User: One phenylalanine catches my eye on dihydrouridine synthase from Candidatus Saccharibacteria: a greasy ring among arginines and lysines. I have a three-helix minibinder modelled against that face, and I want to learn what improves it. These are the sequences, the second being the first parent sequence.
Target: MIGRGVFANPFCFQEDHKPSKQELISLLTYHLELFDQYQAELGRPFETLKRFFKVYIRDFDGASDLRFALMNSTSTAEVRKLLETEHLRLD
Starting binder: SSRRVKRMKRMVKEMLREMEREEGEDSEEAKRAKAIVSLLSAEIDEAEEESEEEDEEEIEDLLEALMIPLMAFAKHGGPAVGASLISIILSIA

The predicted pose of the binder on its target:
Amino acid sequence: MIGRGVFANPFCFQEDHKPSKQELISLLTYHLELFDQYQAELGRPFETLKRFFKVYIRDFDGASDLRFALMNSTSTAEVRKLLETEHLRLD
Amino acid sequence: SSRRVKRMKRMVKEMLREMEREEGEDSEEAKRAKAIVSLLSAEIDEAEEESEEEDEEEIEDLLEALMIPLMAFAKHGGPAVGASLISIILSIA
């Protein structure tokens, strides 16, 4: 029964654009920015971001190592530094 | 709870339909917001497929995370859709 997926249909077929490593890193960086702007004011702890790292940091060389480093971070500032370093890395 | 998750799913589906109704070109911020929505939606579908029992806490967290890019889309997308999305987002938060 395929019809139980809440979001299966409208946005899954938009996959003709497959995000690159650099785009995935940029999207997570943007998520952190939005978190700081909206979720932190509502009292959401930084730790609640960690479950979302796997949504972005996947399907590229080095993703597992990056995820490990991100899971050990303690603040959005630390995550941003790790992501910036990886974003600037050649390939 | 189950009742809250079902309500959030319905509201998020409505917001996604509103987002897709917008015609014309998206700004760069709106494109980024749509990309995040696409990734989180796929993760929700995957989580629902893998769970024999409800993983409502994970699903609820993913649904709450979708509010972030939808709010960003509301601010950077078309004006008619933006007003509707902001109203829905505020009713959830």

Expert: That ring is the target's Phe52, with Arg51 and Lys54 close by in sequence. In the starting model, binder helix 3 covers it with Leu62 and Ala65, while Asp61 pairs with target Arg51 and Glu58 with target Lys54. Helix 2 lies along target Leu27, Tyr30 and Tyr56, and helix 1 reaches target Phe7 and Phe11. Every structure and every ranking here is a computed prediction; nobody has measured binding.

User: True or false: the p.Ile36Glu + p.Leu40His candidate, with both mutations in helix 2, would outperform the parent sequence in binding the target.

Expert: False; it is predicted to underperform, so the parent sequence stays. Ile36 packs against target Leu27, Tyr30 and Tyr56, and Leu40 against target Val55. With the mutations, the model finds no placement it can trust, so no new contacts can be read. A likely reason is that a charged and a polar side chain suit this oily strip poorly, though the pair can't be separated.

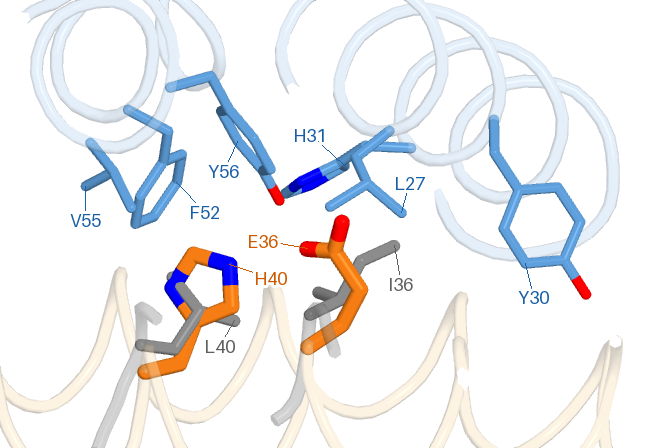
Binder p.Ile36Glu and p.Leu40His, old side chains gray and new ones orange, laid onto the earlier pose beside target Leu27, Tyr30, His31, Phe52, Val55 and Tyr56 in blue. Here and below, any dashes link polar atoms that lie close in one sampled model; the text follows the consensus of the predictions, so the two can differ.

User: What is the expected binding outcome of p.Leu39Asn + p.Glu43Lys + p.Glu58Ala, two mutations in helix 2 and one in helix 3?

Expert: Likely comparable to the parent sequence, which is kept. Before, Leu39 packs on target Tyr56, Glu43 touches target Val55 and pairs with Arg58, and Glu58 pairs with target Lys54. Afterwards none of the three new residues holds a lasting contact. The binder is also modelled in a different pose, so the tie says little about any one position, and the contacts don't explain it.

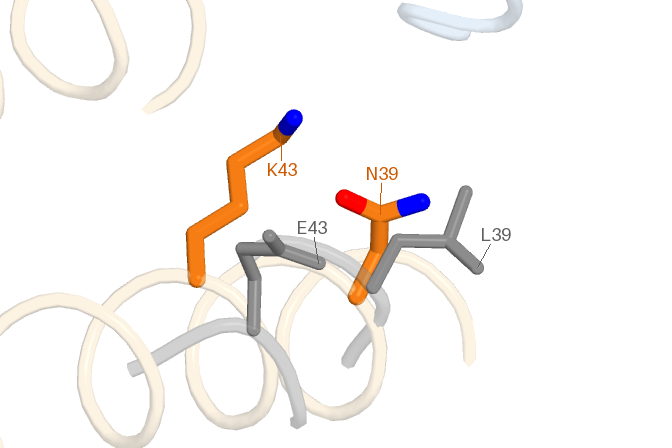
Binder p.Leu39Asn and p.Glu43Lys, with the old binder laid onto the new pose and no target residue close enough to be drawn.

User: For binding to the target, is the p.Lys13Phe candidate, mutated in helix 1, an upgrade or a downgrade?

Expert: Neither; the prediction is a sideways move, and the parent sequence is unchanged. Lys13 rests on target Val6, and Phe13 finds no lasting partner. Binder Lys75, far along in helix 3, also loses its contact with target Tyr38. Since the ranking holds anyway, the Val6 contact probably contributes little.

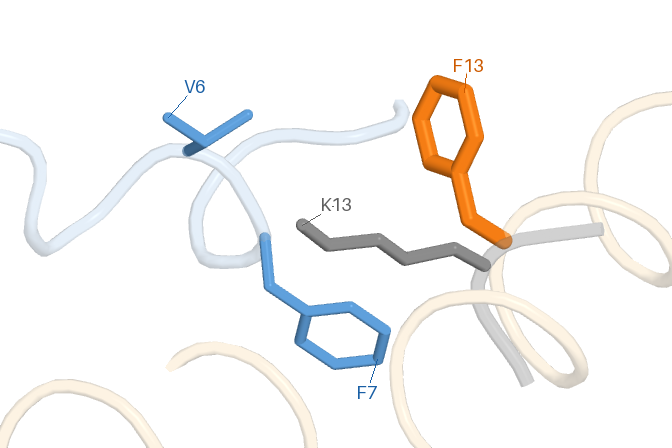
Binder p.Lys13Phe near target Val6 and Phe7.

User: Does p.Lys9Trp + p.Ala72Ile, one mutation in helix 1 and one in helix 3, render the binder less effective at binding the target?

Expert: Yes, less effective by prediction, and neither mutation is carried forward. Lys9 has no steady partner in the parent model, whereas Ala72 sits against target Leu34. The candidate has no dependable pose to compare. Isoleucine is bulkier than alanine and may crowd that spot, but tryptophan arrived with it, so the blame can't be assigned.

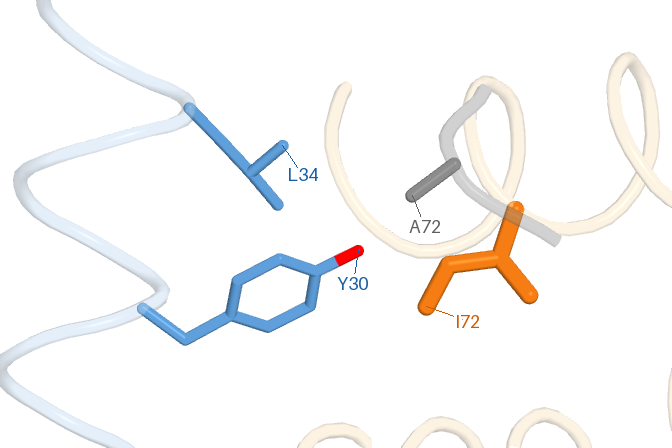
Binder p.Ala72Ile, laid onto the earlier pose, beside target Tyr30 and Leu34.

User: True or false: the p.Asp61His candidate, changed in helix 3, would outperform the parent sequence.

Expert: False; it is expected to underperform, and Asp61 stays. This aspartate packs on target Arg51 and Phe52 and forms a salt bridge with Arg51. For the histidine version, the modelled position is too uncertain to interpret. The plain inference is charge: aspartate is negative and answers the arginine, while histidine brings no negative charge. As a single mutation, this one speaks directly about position 61.

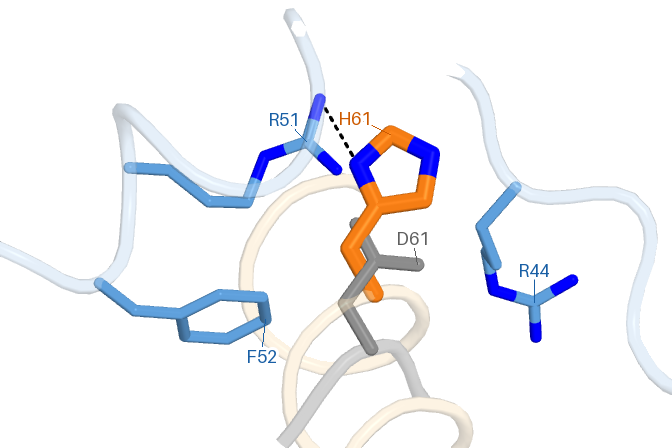
Binder p.Asp61His beside target Arg44, Arg51 and Phe52.

User: And the expected outcome of p.Glu48Asn, near the end of helix 2?

Expert: Likely impaired relative to the parent sequence, which remains the reference. Glu48 is at the margin, only grazing target Arg4 and Gly5, and the asparagine candidate gives no reliable pose. Asparagine is polar but uncharged, so one possible reason is the loss of a mild attraction to Arg4.

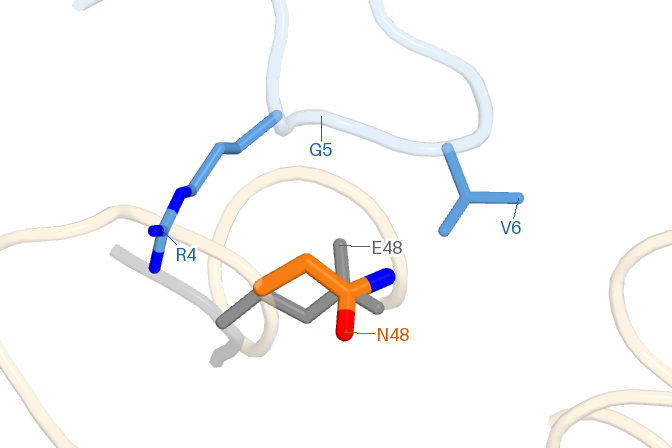
Binder p.Glu48Asn, laid onto the earlier pose, near target Arg4, Gly5 and Val6.

User: Back to helix 1: is the p.Lys13Arg candidate an upgrade or a downgrade?

Expert: Neither; it is predicted to be level with the parent sequence, so Lys13 stays. Arg13 keeps the contact with target Val6, and elsewhere binder Glu64 now packs on target Arg44. Arginine and lysine are both long and positive, which fits the lack of change. Together with the phenylalanine result, this suggests a tolerant position.

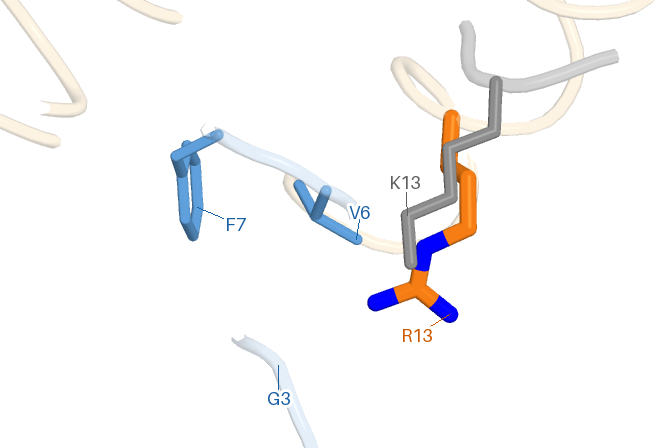
Binder p.Lys13Arg near target Gly3, Val6 and Phe7.

User: Does p.Arg32Lys, at the start of the helix 2 contact strip, render the binder less effective at binding the target?

Expert: No, more effective by prediction, and Lys32 is carried forward into a new parent sequence. Arg32 packs on target Tyr30 alone; Lys32 packs on both Tyr30 and Leu27. Binder Lys13 also gains a hydrogen bond to the backbone of target Val6. Lysine keeps the positive charge and has a long, greasy chain, which may suit this mixed aromatic and aliphatic patch.

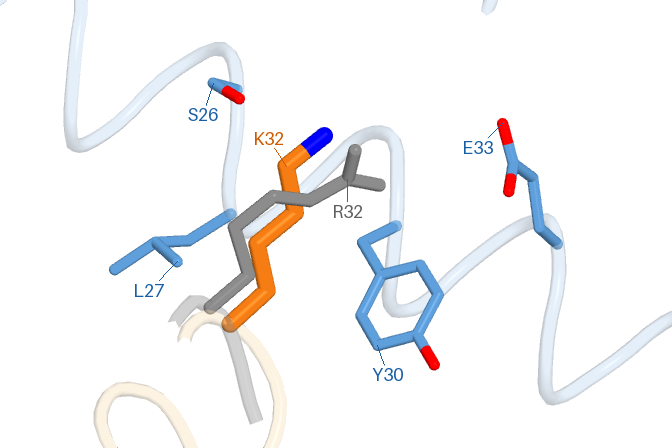
Binder p.Arg32Lys beside target Ser26, Leu27, Tyr30 and Glu33.

User: True or false: p.Leu63Phe, in helix 3, would outperform that parent sequence.

Expert: False; it is predicted to underperform, so Leu63 remains. Leu63 only grazes target Phe7, and Phe63 has no steady contact at all. The pose shifts. Binder Leu40 gains target Phe52, Glu43 gains a salt bridge with target Lys54, and Ile68 gains target Phe35, but Lys13 loses its hold on Val6 and Ile44 its contact with Phe7. The larger aromatic ring may simply fit badly here.

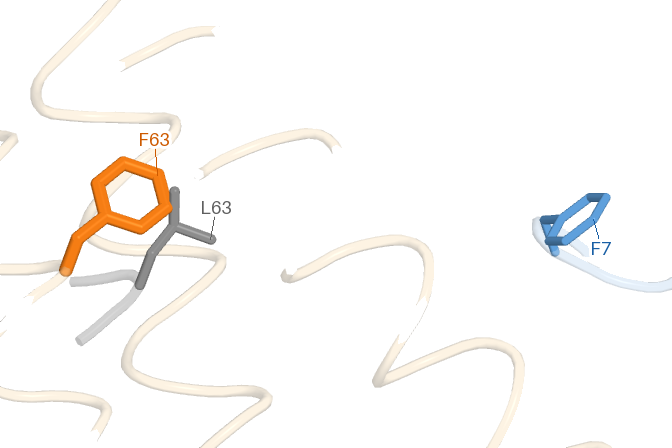
Binder p.Leu63Phe near target Phe7.

User: What is the expected outcome of p.Asp45Glu + p.Glu48Lys, both late in helix 2?

Expert: Likely impaired, and the parent sequence stands. Asp45 and Glu48 were marginal, brushing target Phe7 and Val6 respectively, and their replacements hold nothing steadily. As the pose shifts, Leu40 reaches target Phe52, Glu43 pairs with Lys54 and Glu58 packs on Arg51, while helix 1 loses Val12 on Phe7 and Lys13 on Val6. A positive lysine near target Arg4 may be unwelcome, in line with the asparagine result at 48, but Asp45 changed too.

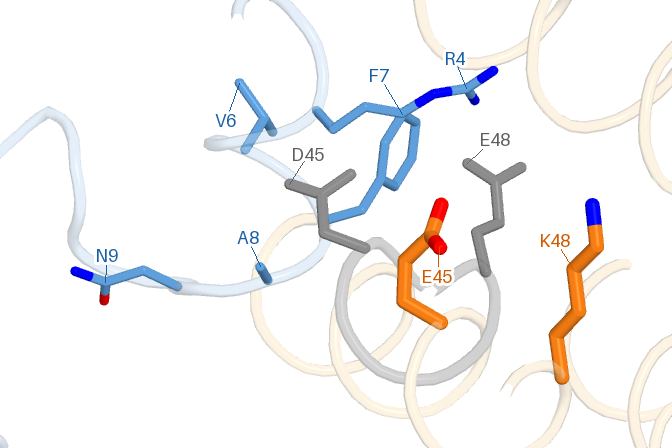
Binder p.Asp45Glu and p.Glu48Lys near target Arg4, Val6, Phe7, Ala8 and Asn9.

User: Is p.Lys13Trp + p.Ile36Arg + p.Leu62Met, one mutation per helix, an upgrade or a downgrade?

Expert: A downgrade, and a large one by prediction; none of it is kept. In the parent model Lys13 holds target Val6 and touches Phe7, Ile36 packs on target Leu27, Tyr30, His31 and Tyr56, and Leu62 covers Phe52. The triple mutant has no trustworthy pose. A charged arginine among those mostly greasy neighbors is a plausible problem, as glutamate was at the same position, but no single mutation can be held responsible.

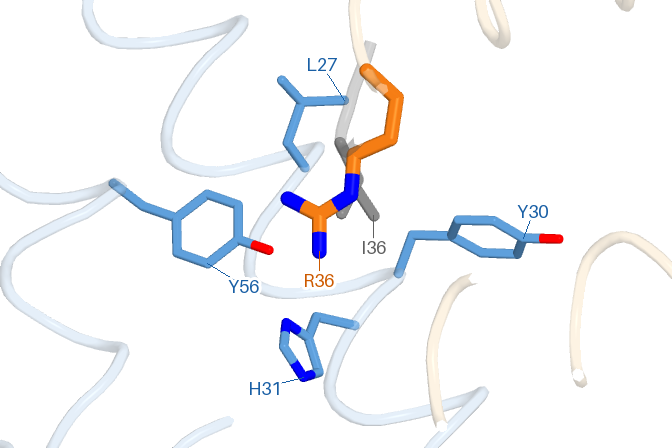
Binder p.Ile36Arg, laid onto the earlier pose, beside target Leu27, Tyr30, His31 and Tyr56.

User: Does p.Lys9Gln, in helix 1, render the binder less effective at binding the target?

Expert: Yes, less effective by prediction, so Lys9 is retained. In this parent sequence Lys9 packs on target Val6 and Phe7, and Gln9 holds neither. Nearby, Lys13 loses its hydrogen bond to the Val6 backbone and Ile44 lets go of Phe7; in helix 3, Ile68 loses target Gln39. Glutamine is shorter than lysine and uncharged, so it may not reach as well.

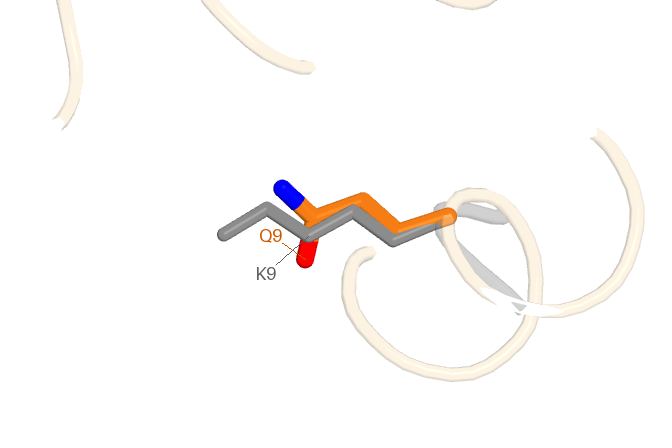
Binder p.Lys9Gln, with the old binder laid onto the new pose and no target residue close enough to be drawn.

User: True or false: p.Ser38Arg + p.Glu64Phe + p.Ile68Leu, one mutation in helix 2 and two in helix 3, would outperform the parent sequence.

Expert: True; it is predicted to outperform it, and all three mutations go into the new parent sequence. Ser38 touched target Phe11, while Arg38 packs on Cys12. Glu64 gave up a salt bridge with target Arg44, but Phe64 still packs on that residue. Ile68 met target Leu34 and Gln39; Leu68 meets Leu34, Phe35, Tyr38 and Leu42. Elsewhere, Leu40 gains Phe52, Glu58 packs on Arg51, and Glu43 trades target Arg58 for Lys54. Broader greasy contact around Leu68 may help, though the three mutations share the credit.

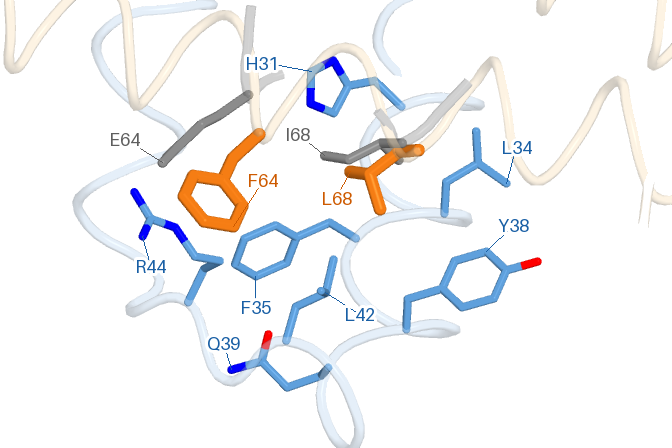
Binder p.Ile68Leu and p.Glu64Phe beside target His31, Leu34, Phe35, Tyr38, Gln39, Leu42 and Arg44.

User: On that background, what is the expected outcome of p.Glu58Leu + p.Leu63Met, both in helix 3?

Expert: Likely improved, so both mutations are carried forward. Glu58 packed on and paired with target Arg51; Leu58 keeps the packing without the charge. Met63 drops the contact with target Phe7, and Val12 and Ile44 leave that residue as the pose shifts. Meanwhile Asp61 gains target Thr48 and Phe52. Leucine can pack against the greasy part of an arginine side chain, which may be enough at 58, but the two mutations were not tested apart.

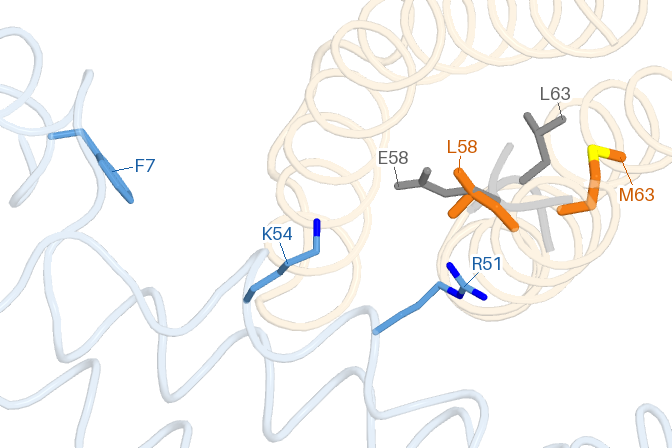
Binder p.Glu58Leu and p.Leu63Met near target Phe7, Arg51 and Lys54.

User: Is p.Leu39Trp + p.Leu68Tyr, one mutation in helix 2 and one in helix 3, an upgrade or a downgrade?

Expert: A downgrade, predicted to be large, so both leucines stay. Locally it looks richer: Trp39 adds target Pro19, Leu24 and Val55 to the old Tyr56 contact, plus a hydrogen bond to the Val55 backbone, and Tyr68 keeps Leu34, Phe35 and Tyr38 while adding Leu42. Yet Lys32 and Ile36 lose target Leu27, and Glu43 loses its salt bridge with Lys54. Two bulky aromatics may disturb the neighboring fit; the data don't say which matters more.

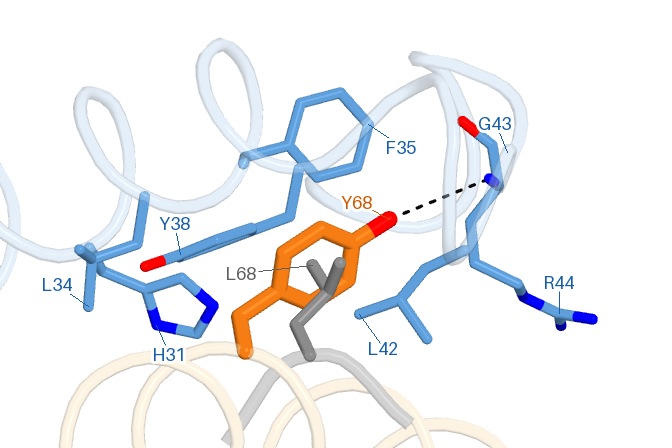
Binder p.Leu68Tyr beside target His31, Leu34, Phe35, Tyr38, Leu42, Gly43 and Arg44.

User: Does p.Met71Arg, toward the end of helix 3, render the binder less effective?

Expert: No; it is predicted to be equally effective, and Met71 stays in the parent sequence. Met71 packs on target Tyr38. Arg71 does the same and adds a salt bridge with target Glu41. The opposite charges match well, but that gain doesn't lift the ranking, perhaps because the pairing adds little overall.

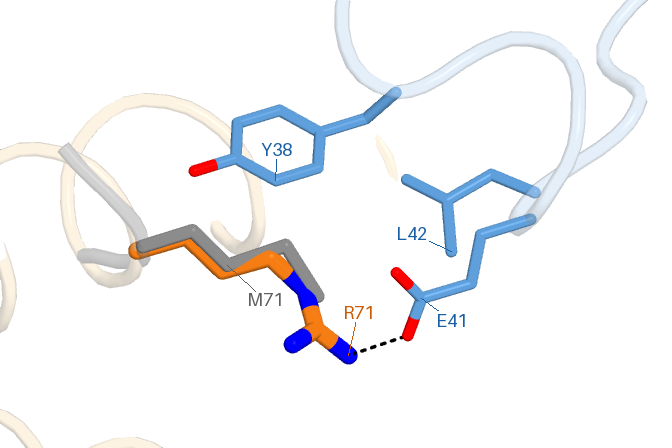
Binder p.Met71Arg beside target Tyr38, Glu41 and Leu42.

User: One turn earlier in helix 3, then. True or false: p.Met67Arg would outperform the parent sequence.

Expert: False; it is expected to underperform, and Met67 is kept. Met67 packs on target Leu42, while Arg67 finds no steady partner. Glu43 gains a salt bridge with target Arg58, but Asp61 loses Thr48. The simplest inference is that a greasy side chain suits Leu42 and a charged one does not.

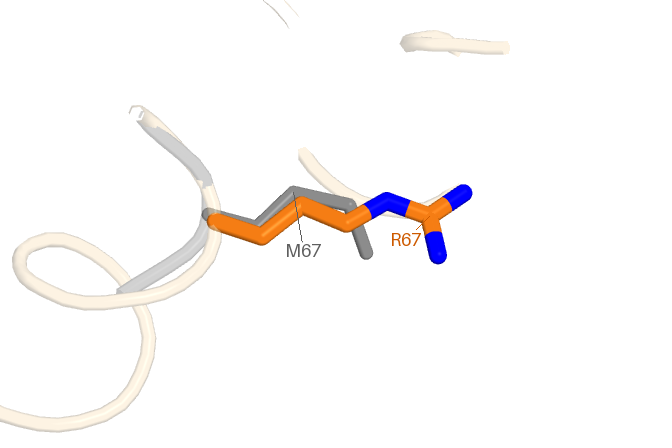
Binder p.Met67Arg, with the old binder laid onto the new pose and no target residue close enough to be drawn.

User: What is the expected outcome of p.Ala35Ile, in helix 2?

Expert: Likely comparable to the parent sequence, which keeps its alanine. Both Ala35 and Ile35 pack on target Leu27. Around them, Ile36 swaps target Leu27 for Tyr56, and Ala72 loses Tyr30. The larger side chain is tolerated, but it seems to rearrange its neighbors rather than add anything.

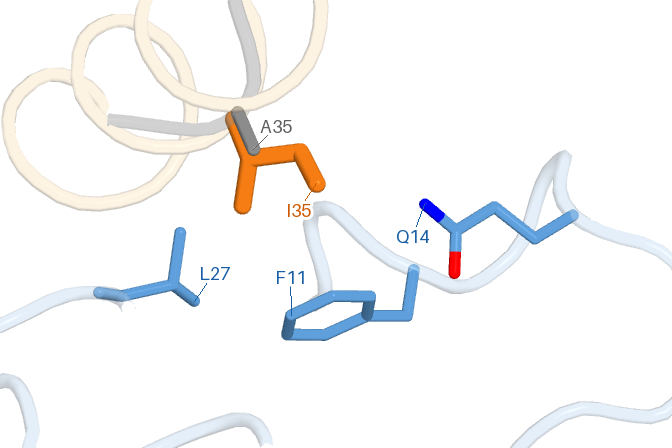
Binder p.Ala35Ile, with the old binder laid onto the new pose, near target Phe11, Gln14 and Leu27.

User: Is p.Pro69Leu + p.Lys75Val, both in helix 3, an upgrade or a downgrade?

Expert: A downgrade, again predicted to be large, and neither mutation is adopted. Pro69 barely reaches target Leu34, while Leu69 packs on it properly; Lys75 skirts target Gln37, and Val75 holds nothing. The pose shifts: Ile36 gains Tyr56 and Leu40 gains Val55, but Ile36 loses His31, Asp61 loses Thr48 and Ala72 loses Tyr30. These mixed changes don't explain so large a drop.

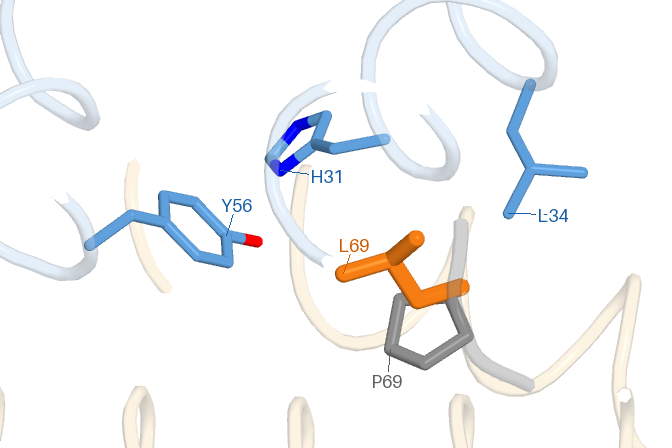
Binder p.Pro69Leu, with the old binder laid onto the new pose, near target His31, Leu34 and Tyr56.

User: So which sequence comes out on top overall?

Expert: The parent sequence that already carries p.Arg32Lys, p.Ser38Arg, p.Glu58Leu, p.Leu63Met, p.Glu64Phe and p.Ile68Leu. It is predicted to be far better than the starting design, with a confidently modelled interface, though whether it really binds is unknown.
Final binder: SSRRVKRMKRMVKEMLREMEREEGEDSEEAKKAKAIVRLLSAEIDEAEEESEEEDEELIEDLMFALMLPLMAFAKHGGPAVGASLISIILSIA

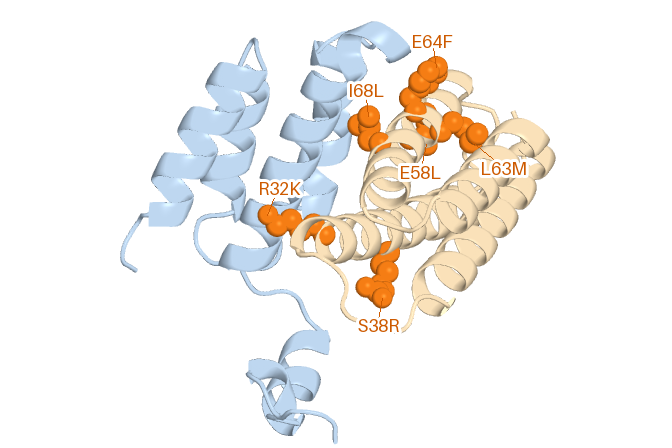
The whole final complex, target in pale blue and binder in pale orange, with the side chains that differ from the start shown as orange spheres.

User: What does this target want from a binder, then?

Expert: The predictions favor a greasy core with a few well-placed charges. In helix 2, Ile36, Leu39 and Leu40 cover target Leu27, Tyr30, Phe52 and Tyr56. Charge at 36 appeared only in losing combinations, so it is best avoided, with some doubt. Lys32 is better supported, since it beat arginine on its own.

In helix 3, Asp61 should stay acidic for target Arg44 and Arg51, and Met67 should stay greasy against Leu42; single mutations back both. Leu68 suits the pocket of Leu34, Phe35 and Tyr38, and Phe64 and Leu58 lie well against Arg44 and Arg51, but these three came in with other mutations. Leu62 and Ala65 cover Phe52, and Glu43 pairs with Lys54, though no mutation tested any of them cleanly.

Some places are forgiving: 13 accepted phenylalanine or arginine, 35 accepted isoleucine, and 71 accepted arginine. Phenylalanine at 63 is best avoided, as is tryptophan at 39 together with tyrosine at 68. Lys9 and Glu48 also did better unchanged, although they were tested before the pose moved away from that edge. The broader lesson is that an added contact is no guarantee: a candidate can gain several and still be predicted to bind worse if its neighbors lose their places.